Biochemist: The target is a bacterial protein with a small heat shock protein (SHSP) domain, and the binder is an 85-residue minibinder.

Target sequence: MIKFKSKKSIDDEIIRLLAGFSQMHLPALMDELNKWHPPVDVIEVEDKLIIIAEIAGMSIENIKITQNEDIITIQGTREETTGKTAPVFHHMEINYGPFERNIKIPTYFVDGKINAKYRNGFLQIEIERAEITIRKIEIE

Starting binder: SSEEKLRAAIELARQLIDAARRGAPSEEIDEMIRETVDEMVKLSDDDQFDVLMSALRGIRRAPPDEREKAMRVLRRLVRRLNHAL

Computed backbone of the complex, before any changes:
């Protein structure tokens, strides 16, 4: 069973930022604090794992998906539409700037074929279960 | 003095984080962000850094179930501060 550890991820982020205090300056700190985490569902249906990330306002070429062992990383940067204008903000809840999600997948999907599509602001990653090869070992 | 301005901004940021943790109304949060940014832009880069780190330390001391809400509000503060600088 896949256990999603979002609380641990936030606590790890806070601890990492605090530990790096002497190695950071203001712009670097603001960039790390701006880093946001798209909402994600991880669903297993039949022999497929489906990862759905809510990341509106992106072009496909600006989303990077990588895999290292059993970790899928979704990352990119969402640019603000206001550009260089200095608006008066009455309310601000939309996340912009660099984003990242690291998703641990079950080992039986690690070598599976991966396909991804982006439609209507949703990134959908589909991973097929790896084929199992069974061979008989003869005892003499 | 510069120390007094820093302490005032730290206190405003602390109040903002406390309000975020208790789920204060959106209008209250927006006004507190505005007030905090208005004071922070008067500070040096080093003092602005100290305010943000102080806020982050406050979030770490909060109960775990309040941290994500507080981090979202801190992110909103940083985004608005970035536009103001």
């Amino acid at each position: 069973m896949i256990k999603f550890k979002s609380k641990k991820s936030i606590d790890d982020e806070i601890i990492r930022l605090l530990a790096g205090f002497s190695q950071m300056h203001l712009p670097a700190l603001m960039d790390e604090l701006n880093k946001w985490h798209p909402p994600v569902d991880v669903i297993e249906v039949e022999d497929k794992l489906i990862i759905i990330a809510e990341i509106a306002g992106m072009s496909i070429e600006n989303i990077k998906i990588t895999q290292n062992e059993d970790i899928i990383t979704i990352q990119g940067t969402r640019e603000e539409t206001t550009g260089k204008t200095a608006p008066v903000f009455h309310h601000m809840e939309i996340n912009y700037g660099p984003f990242e999600r690291n998703i641990k997948i079950p080992t039986y999907f690690v070598d599976g074929k991966i396909n991804a599509k982006y439609r209507n602001g949703f990134l959908q990653i589909e991973i097929e279960r790896a084929e199992i090869t069974i061979r008989k070992i003869e005892i003499e | 003095s510069s120390e007094e301005k820093l302490r005032a901004a730290i206190e405003l940021a602390r109040q903002l984080i406390d309000a975020a943790r208790r789920g204060a109304p959106s209008e209250e949060i927006d006004e507190m962000i505005r007030e905090t940014v208005d004071e922070m832009v008067k500070l040096s880069d080093d003092d602005q850094f100290d305010v943000l780190m102080s806020a982050l330390r406050g979030i770490r001391r909060a109960p775990p179930d309040e941290r994500e809400k507080a981090m979202r509000v801190l992110r909103r503060l940083v985004r608005r501060l970035n536009h103001a600088l």

Where is the site?

Structural biologist: The binder's third and fourth helices meet a largely hydrophobic stretch of the target from Ile10 to Asn34, plus loop residues including Glu80 and Phe89 to Tyr96. Structures and outcomes alike are computed predictions, not measurements.

Biochemist: Binder Arg61 has no steady contact, Arg75 touches target Asn34, Lys35 and Trp36, and Arg80 meets target Phe89 and Met92. How would a mutant with R61E, R75S and R80Y fare against the starting design?

Structural biologist: Likely better, so it becomes the template for further mutations. Ser75 hydrogen-bonds to the target's Leu33 backbone, Tyr80 lies against Phe89 and Met92, and Glu61 makes no steady contact. An aromatic ring plausibly suits those nonpolar neighbours, though no mutation can be credited alone.

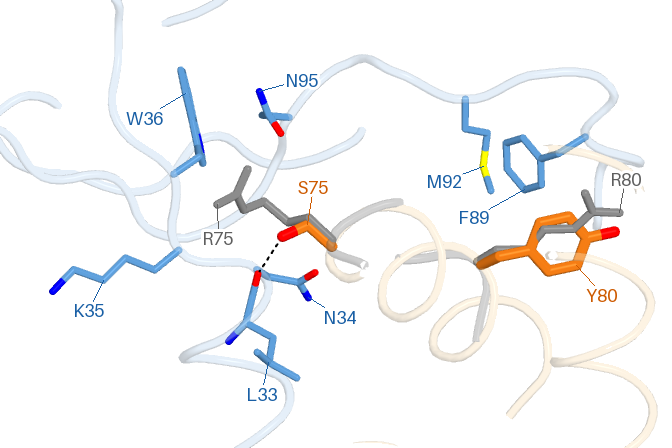
R75S and R80Y near target Leu33, Asn34, Phe89 and Met92, with old side chains gray, new ones orange and target residues blue. Only one of the repeated predictions is pictured each time, with dashes for its possible hydrogen bonds; the description keeps to bonds found in a majority of the models.

Biochemist: Binder Arg60 rests on target Ile14 and Leu18, and Asn82 on target Met30. Do R60H and N82R raise, lower or preserve binding?

Structural biologist: They are predicted to raise it, and both join the template. His60 adds target Ile15 to its neighbours. Arg82 keeps Met30, forms a salt bridge with target Asp31, and hydrogen-bonds to Asn34 and the Met30 backbone. A compact ring may suit the hydrophobic patch, while arginine reaches the polar rim.

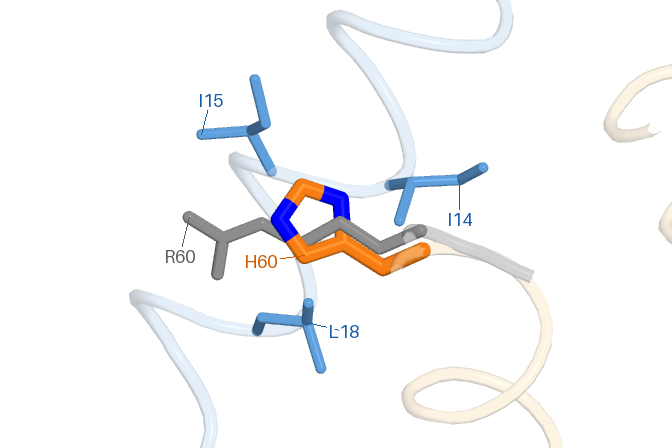
R60H beside target Ile14, Ile15 and Leu18.

Biochemist: Binder Leu52 touches target Leu29 and Leu33; Val78, target Met30, Leu33 and Asn34; Tyr80, target Phe89 and Met92. Would ordering L52I, V78A and Y80P give me a better binder?

Structural biologist: No, a far worse one by prediction. Ile52 loses Leu33, and Ala78 only grazes Met30 and Asn34. Pro80 keeps its neighbours but loses tyrosine's hydrogen bond to the Met92 backbone. Thinner packing and a proline within a helix could both contribute.

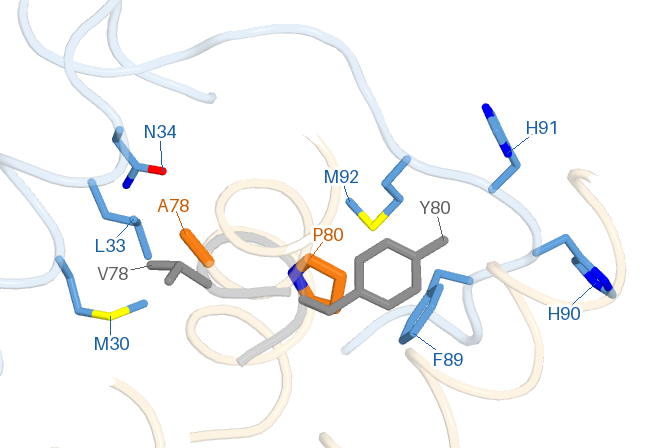
Y80P and V78A with target Met30, Leu33, Phe89 and Met92.

Biochemist: Binder Phe49 nestles among target Phe21, Met24, His25, Leu26 and Leu29, while Arg67 pairs with target Asp11 and touches Ile14. Do F49R and R67L make a stronger partner?

Structural biologist: No, a much weaker one is expected. Arg49 retains only Phe21 packing, plus a hydrogen bond to the Met24 backbone, and Leu67 trades the salt bridge for contact with target Ile10. The charge seems misplaced, added among nonpolar residues and removed beside an acid.

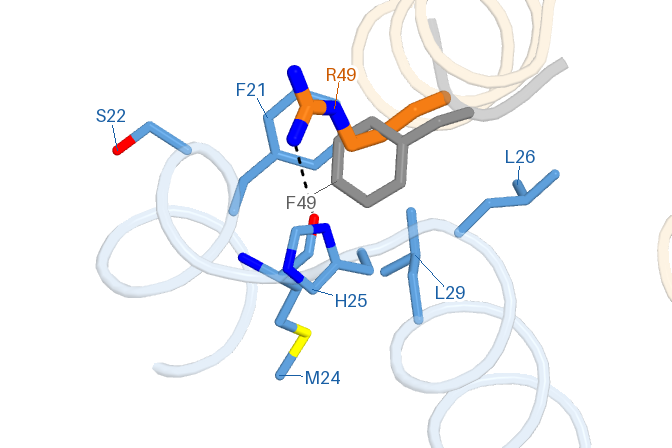
F49R among target Phe21, Met24, His25, Leu26 and Leu29.

Biochemist: Binder Asp45 touches target Leu26; Leu56, target Ile14, Leu17 and Leu18; Leu74, target Leu33. Characterise the outcome of D45A, L56Y and L74P.

Structural biologist: Predicted binding is badly impaired. Ala45 hardly reaches Leu26, Tyr56 shifts to target Leu18, Phe21 and Leu33, and Pro74 has no steady contact. Tyrosine may fit the leucine's niche poorly, and proline may distort the fourth helix.

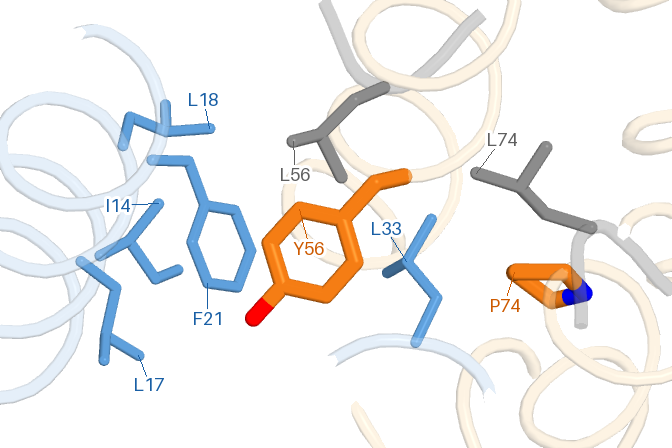
L56Y and L74P with target Ile14, Leu17, Leu18, Phe21 and Leu33.

Biochemist: Binder Gln48 leans on target Leu26, and Tyr80 on target Phe89 and Met92. Were the template to carry Q48I and Y80E, how would it fare?

Structural biologist: Likely far worse. Ile48 still touches Leu26, but Glu80 on the binder has no steady partner, and the binder's hold on target His91 loosens. A carboxylate is probably a poor match for that nonpolar part of the loop.

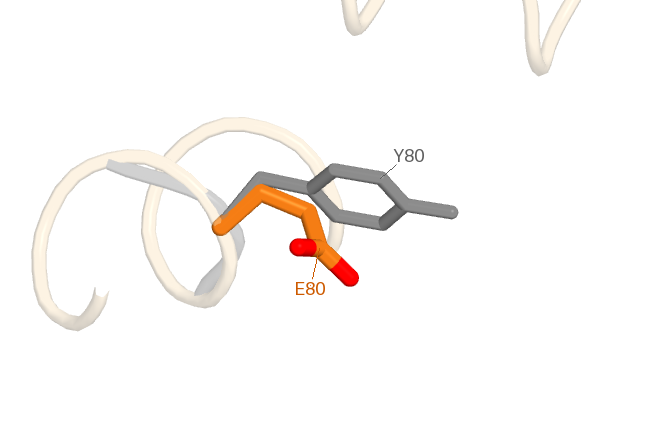
Y80E, with the old binder overlaid on the new pose and no target residue near enough to draw.

Biochemist: Binder Leu56 sits on target Ile14, Leu17 and Leu18, and Ser75 hydrogen-bonds to target Leu33 and Asn34. Consider L56E with S75R: what happens to binding?

Structural biologist: The prediction is that it falls. Glu56 leaves its patch for Leu33. Arg75 gives up serine's hydrogen bonds, instead touching target Asn34 and Trp36 and bonding to Asn95. These gains apparently cannot offset the lost bonds and leucine packing.

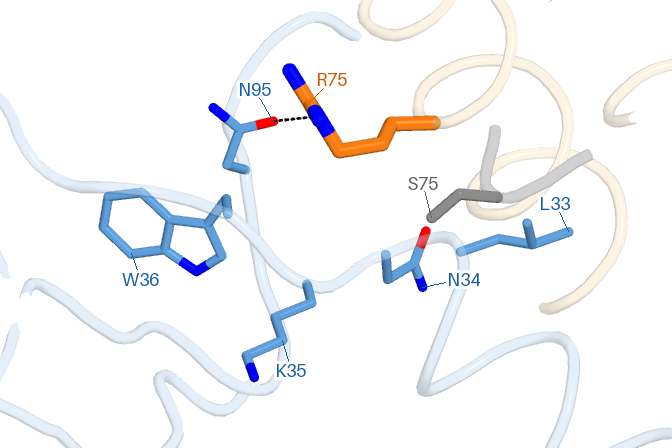
S75R near target Leu33, Asn34, Trp36 and Asn95.

Biochemist: Binder Arg57 brushes target Leu18, Met71 touches target Ile10 and Ile14, and Ser75 bonds to target Leu33 and Asn34. Would R57W, M71W and S75T be a better order?

Structural biologist: No, the mutant is predicted to be worse. Trp57 settles on Leu18, and Trp71 adds target Glu13, Leu17 and Leu33, yet Thr75 keeps only the Leu33 backbone bond. Losing the Asn34 bonds may matter, and broader contact evidently need not mean better fit.

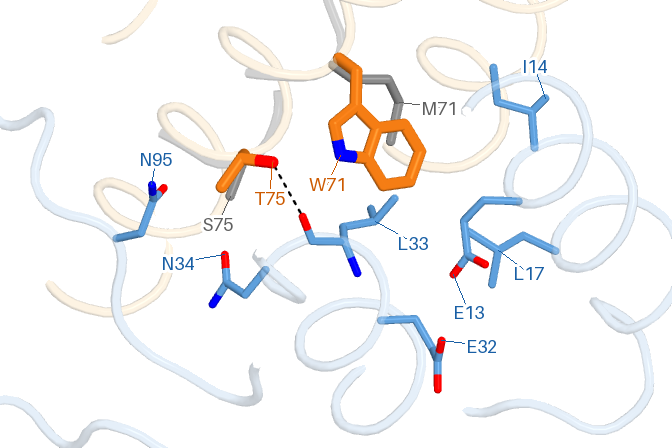
M71W and S75T with target Glu13, Ile14, Leu17, Leu33 and Asn34.

Biochemist: Binder Lys5 and Ile33 have no steady target contact, while Met53 touches target Leu18, Phe21 and Leu29. Do K5R, I33L and M53I give a stronger partner?

Structural biologist: Yes, a stronger one is predicted, and this is now the template. Binder Arg5 and Leu33 stay off the interface, and Ile53 keeps Phe21 and Leu29. Elsewhere, binder Arg57 gains Phe21 and Arg34 bonds to the target's His90 backbone, but other contacts fade, so the gain has no clear explanation.

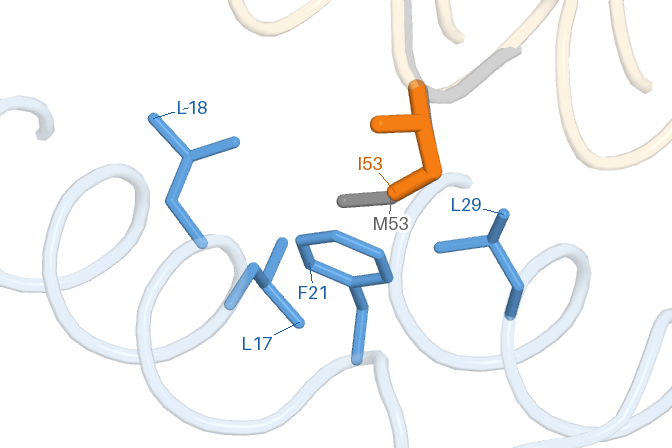
M53I beside target Leu17, Leu18, Phe21 and Leu29.

Biochemist: Binder Asp30 hydrogen-bonds to target His91, His60 covers target Ile14, Ile15 and Leu18, and Leu74 touches target Leu33. How would you characterise D30K, H60N and L74M?

Structural biologist: As sharply impaired in modelled binding. Lys30 exchanges His91 for the target's His90 backbone, Asn60 loses Ile15, and Met74 stays on Leu33. Aspartate may be the better histidine partner, and asparagine offers the patch little nonpolar surface.

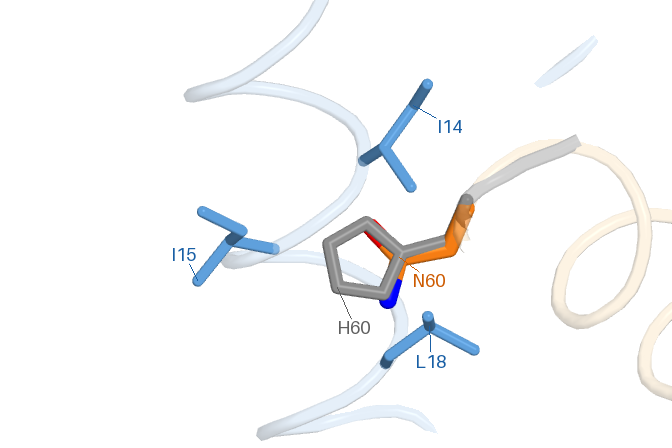
H60N beside target Ile14, Ile15 and Leu18.

Biochemist: Binder Leu52, Leu56 and Leu74 together cover target Ile14, Leu17, Leu18, Leu29 and Leu33. How would L52T, L56E and L74E fare against the template?

Structural biologist: Likely far worse. The mutant cannot be placed reliably, so its contacts are unknown. Presumably polar and acidic groups cannot stand in for leucines on such a greasy surface.

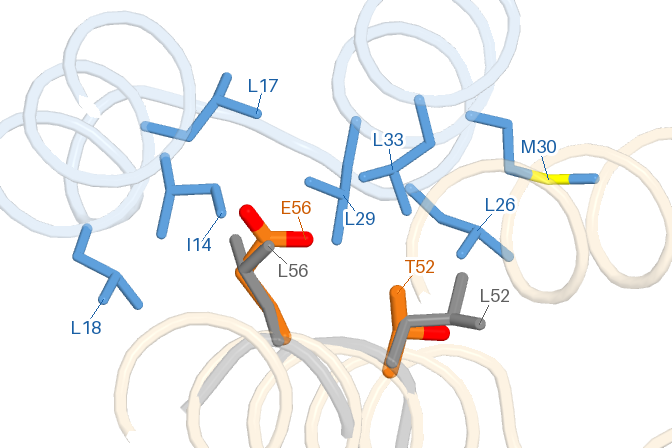
L56E and L52T overlaid on the template's pose, near target Ile14, Leu17, Leu18, Leu29 and Leu33.

Biochemist: Binder Asp30 holds target His91, His60 lies on target Ile14, Ile15 and Leu18, and Glu68 touches target Ile10. Do D30H, H60M and E68I raise or lower binding?

Structural biologist: They lower it greatly, in the prediction. His30 touches His91 but bonds to the target's His90 backbone, and Met60 keeps the same neighbours. Ile68 moves to target His37 and Arg101, while binder Ser75 loses its Asn34 bonds, suggesting that the fourth helix sits differently.

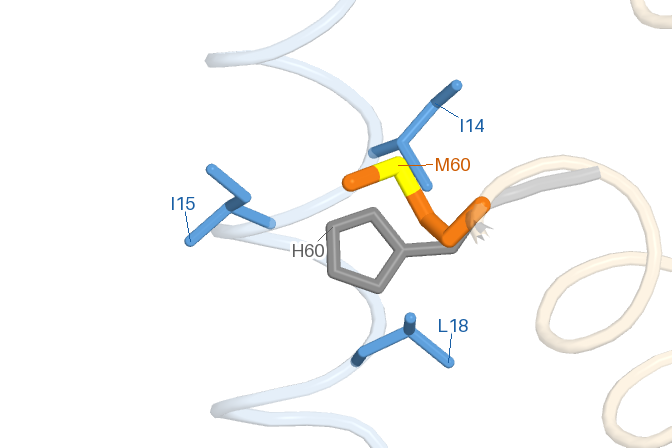
H60M near target Ile14, Ile15 and Leu18, with the old binder overlaid on the new pose.

Biochemist: Binder Asp30 bonds to target His91, Asp45 touches target Leu26, and Tyr80 packs against target Met92 and bonds to its backbone. Would ordering D30N, D45E and Y80L improve on the template?

Structural biologist: No, expect a far worse binder, with no trustworthy pose. The mutations look mild, but removing aspartate's charge and tyrosine's ring and hydroxyl might loosen the grip on the loop.

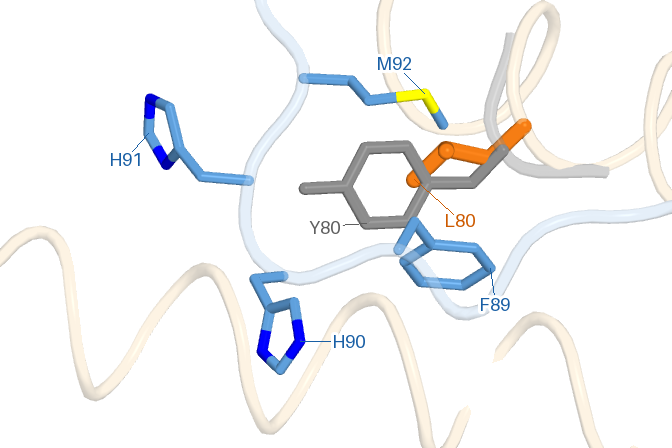
Y80L overlaid on the template's pose, near target Phe89, His90, His91 and Met92.

Biochemist: Binder Phe49, Leu52 and Leu56 line the target's hydrophobic stretch from Ile14 to Leu33. Do F49W, L52I and L56D offer a stronger partner?

Structural biologist: No, a much weaker one is predicted, and its placement is uncertain. Aspartate facing target Ile14, Leu17 and Leu18 is a plausible cause, though the bigger ring or altered branching could also hurt.

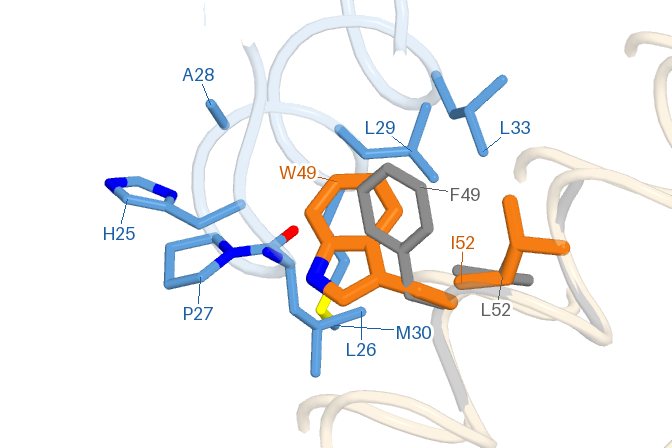
F49W and L52I overlaid on the template's pose, near target His25, Leu26, Leu29 and Leu33.

Biochemist: Binder Ile53 touches target Phe21 and Leu29, Arg76 bonds to the target's Met92 backbone and touches Glu93, and Leu81 skims target Met30. Characterise I53V, R76W and L81M.

Structural biologist: Computed binding is impaired. Met81 packs against Met30, but Val53 loses Leu29, and Trp76 lies on Met92 and Glu93 without the hydrogen bond. Binder Tyr80 also loses its Met92 bond. Valine may be too short, and packing may not replace those backbone bonds.

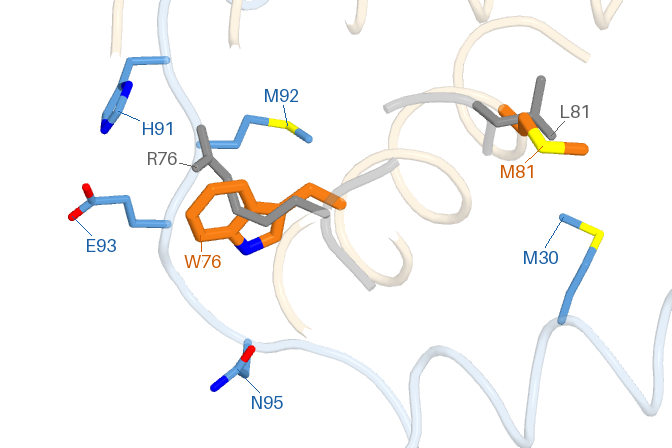
R76W and L81M with target Met30, Met92 and Glu93.

Biochemist: Binder Ser75 bonds to target Leu33 and Asn34, while Arg76 and Tyr80 bond to the target's Met92 backbone. Were the template to carry S75R, R76Q and Y80Q, how would it do?

Structural biologist: Likely worse. Arg75 again meets target Asn34, Trp36 and Asn95. Both glutamines touch Met92, but neither bonds to its backbone, which again suggests that those bonds count.

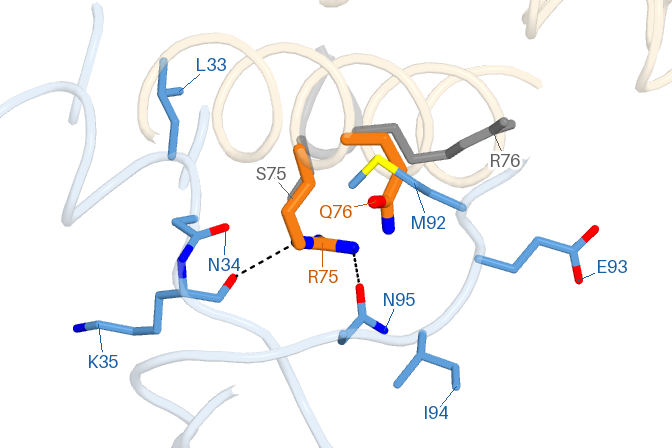
S75R and R76Q near target Leu33, Asn34, Met92, Glu93 and Asn95.

Biochemist: Binder Ile59 grazes target Ile14, and Leu81 target Met30. Arg79 forms a salt bridge with target Glu80, touches Met92 and Tyr96, and bonds to the Ile94 backbone. What do I59Q, R79V and L81M do to binding?

Structural biologist: They are predicted to lower it steeply, leaving no dependable pose. Valine can supply neither arginine's charge nor its reach, making R79V a suspect, although Gln59 might disturb the binder's own packing.

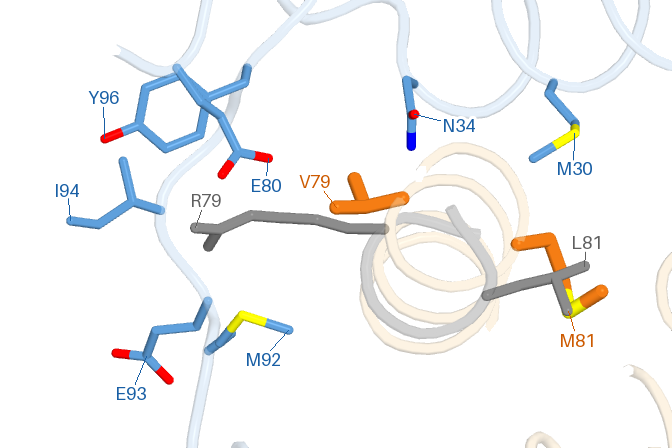
R79V and L81M overlaid on the template's pose, near target Met30, Glu80, Met92, Ile94 and Tyr96.

Biochemist: Which design comes out best overall?

Structural biologist: The template carrying K5R, I33L, M53I, R60H, R61E, R75S, R80Y and N82R. It is predicted to bind far better than the start, with a confidently modelled interface.

Final binder: SSEERLRAAIELARQLIDAARRGAPSEEIDEMLRETVDEMVKLSDDDQFDVLISALRGIHEAPPDEREKAMRVLSRLVRYLRHAL

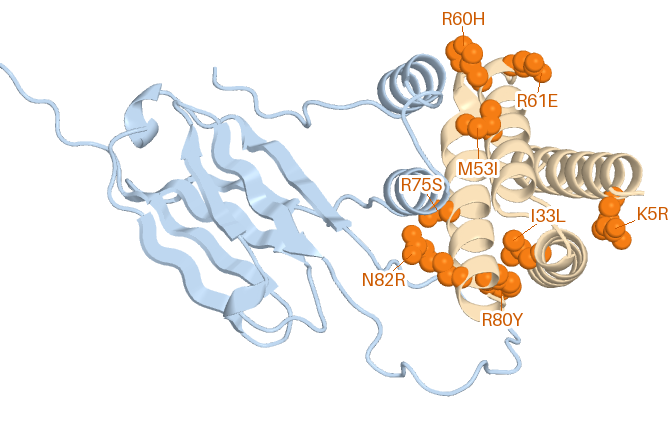
The final complex, with the target pale blue, the binder pale orange and side chains that differ from the start as orange spheres.

Biochemist: So what does this target want from a binder?

Structural biologist: Since mutations always came in groups, single-position preferences are inferences. The predictions favor a closely fitted nonpolar face: binder Phe49, Leu52, Ile53, Leu56, Leu74 and Val78 against the target's hydrophobic stretch from Ile14 to Leu33, with compact His60 over Ile14, Ile15 and Leu18.

Around it, they favor binder Arg67, Arg79 and Arg82 opposite target Asp11, Glu80 and Asp31, respectively, and small, polar Ser75 at target Leu33 and Asn34. On the target's loop, they favor binder Asp30 at His91, with Arg76 and aromatic Tyr80 bonding to the Met92 backbone. They disfavor charges within the nonpolar face, prolines in the fourth helix, shortened packing residues, and added bulk that comes at the cost of hydrogen bonds.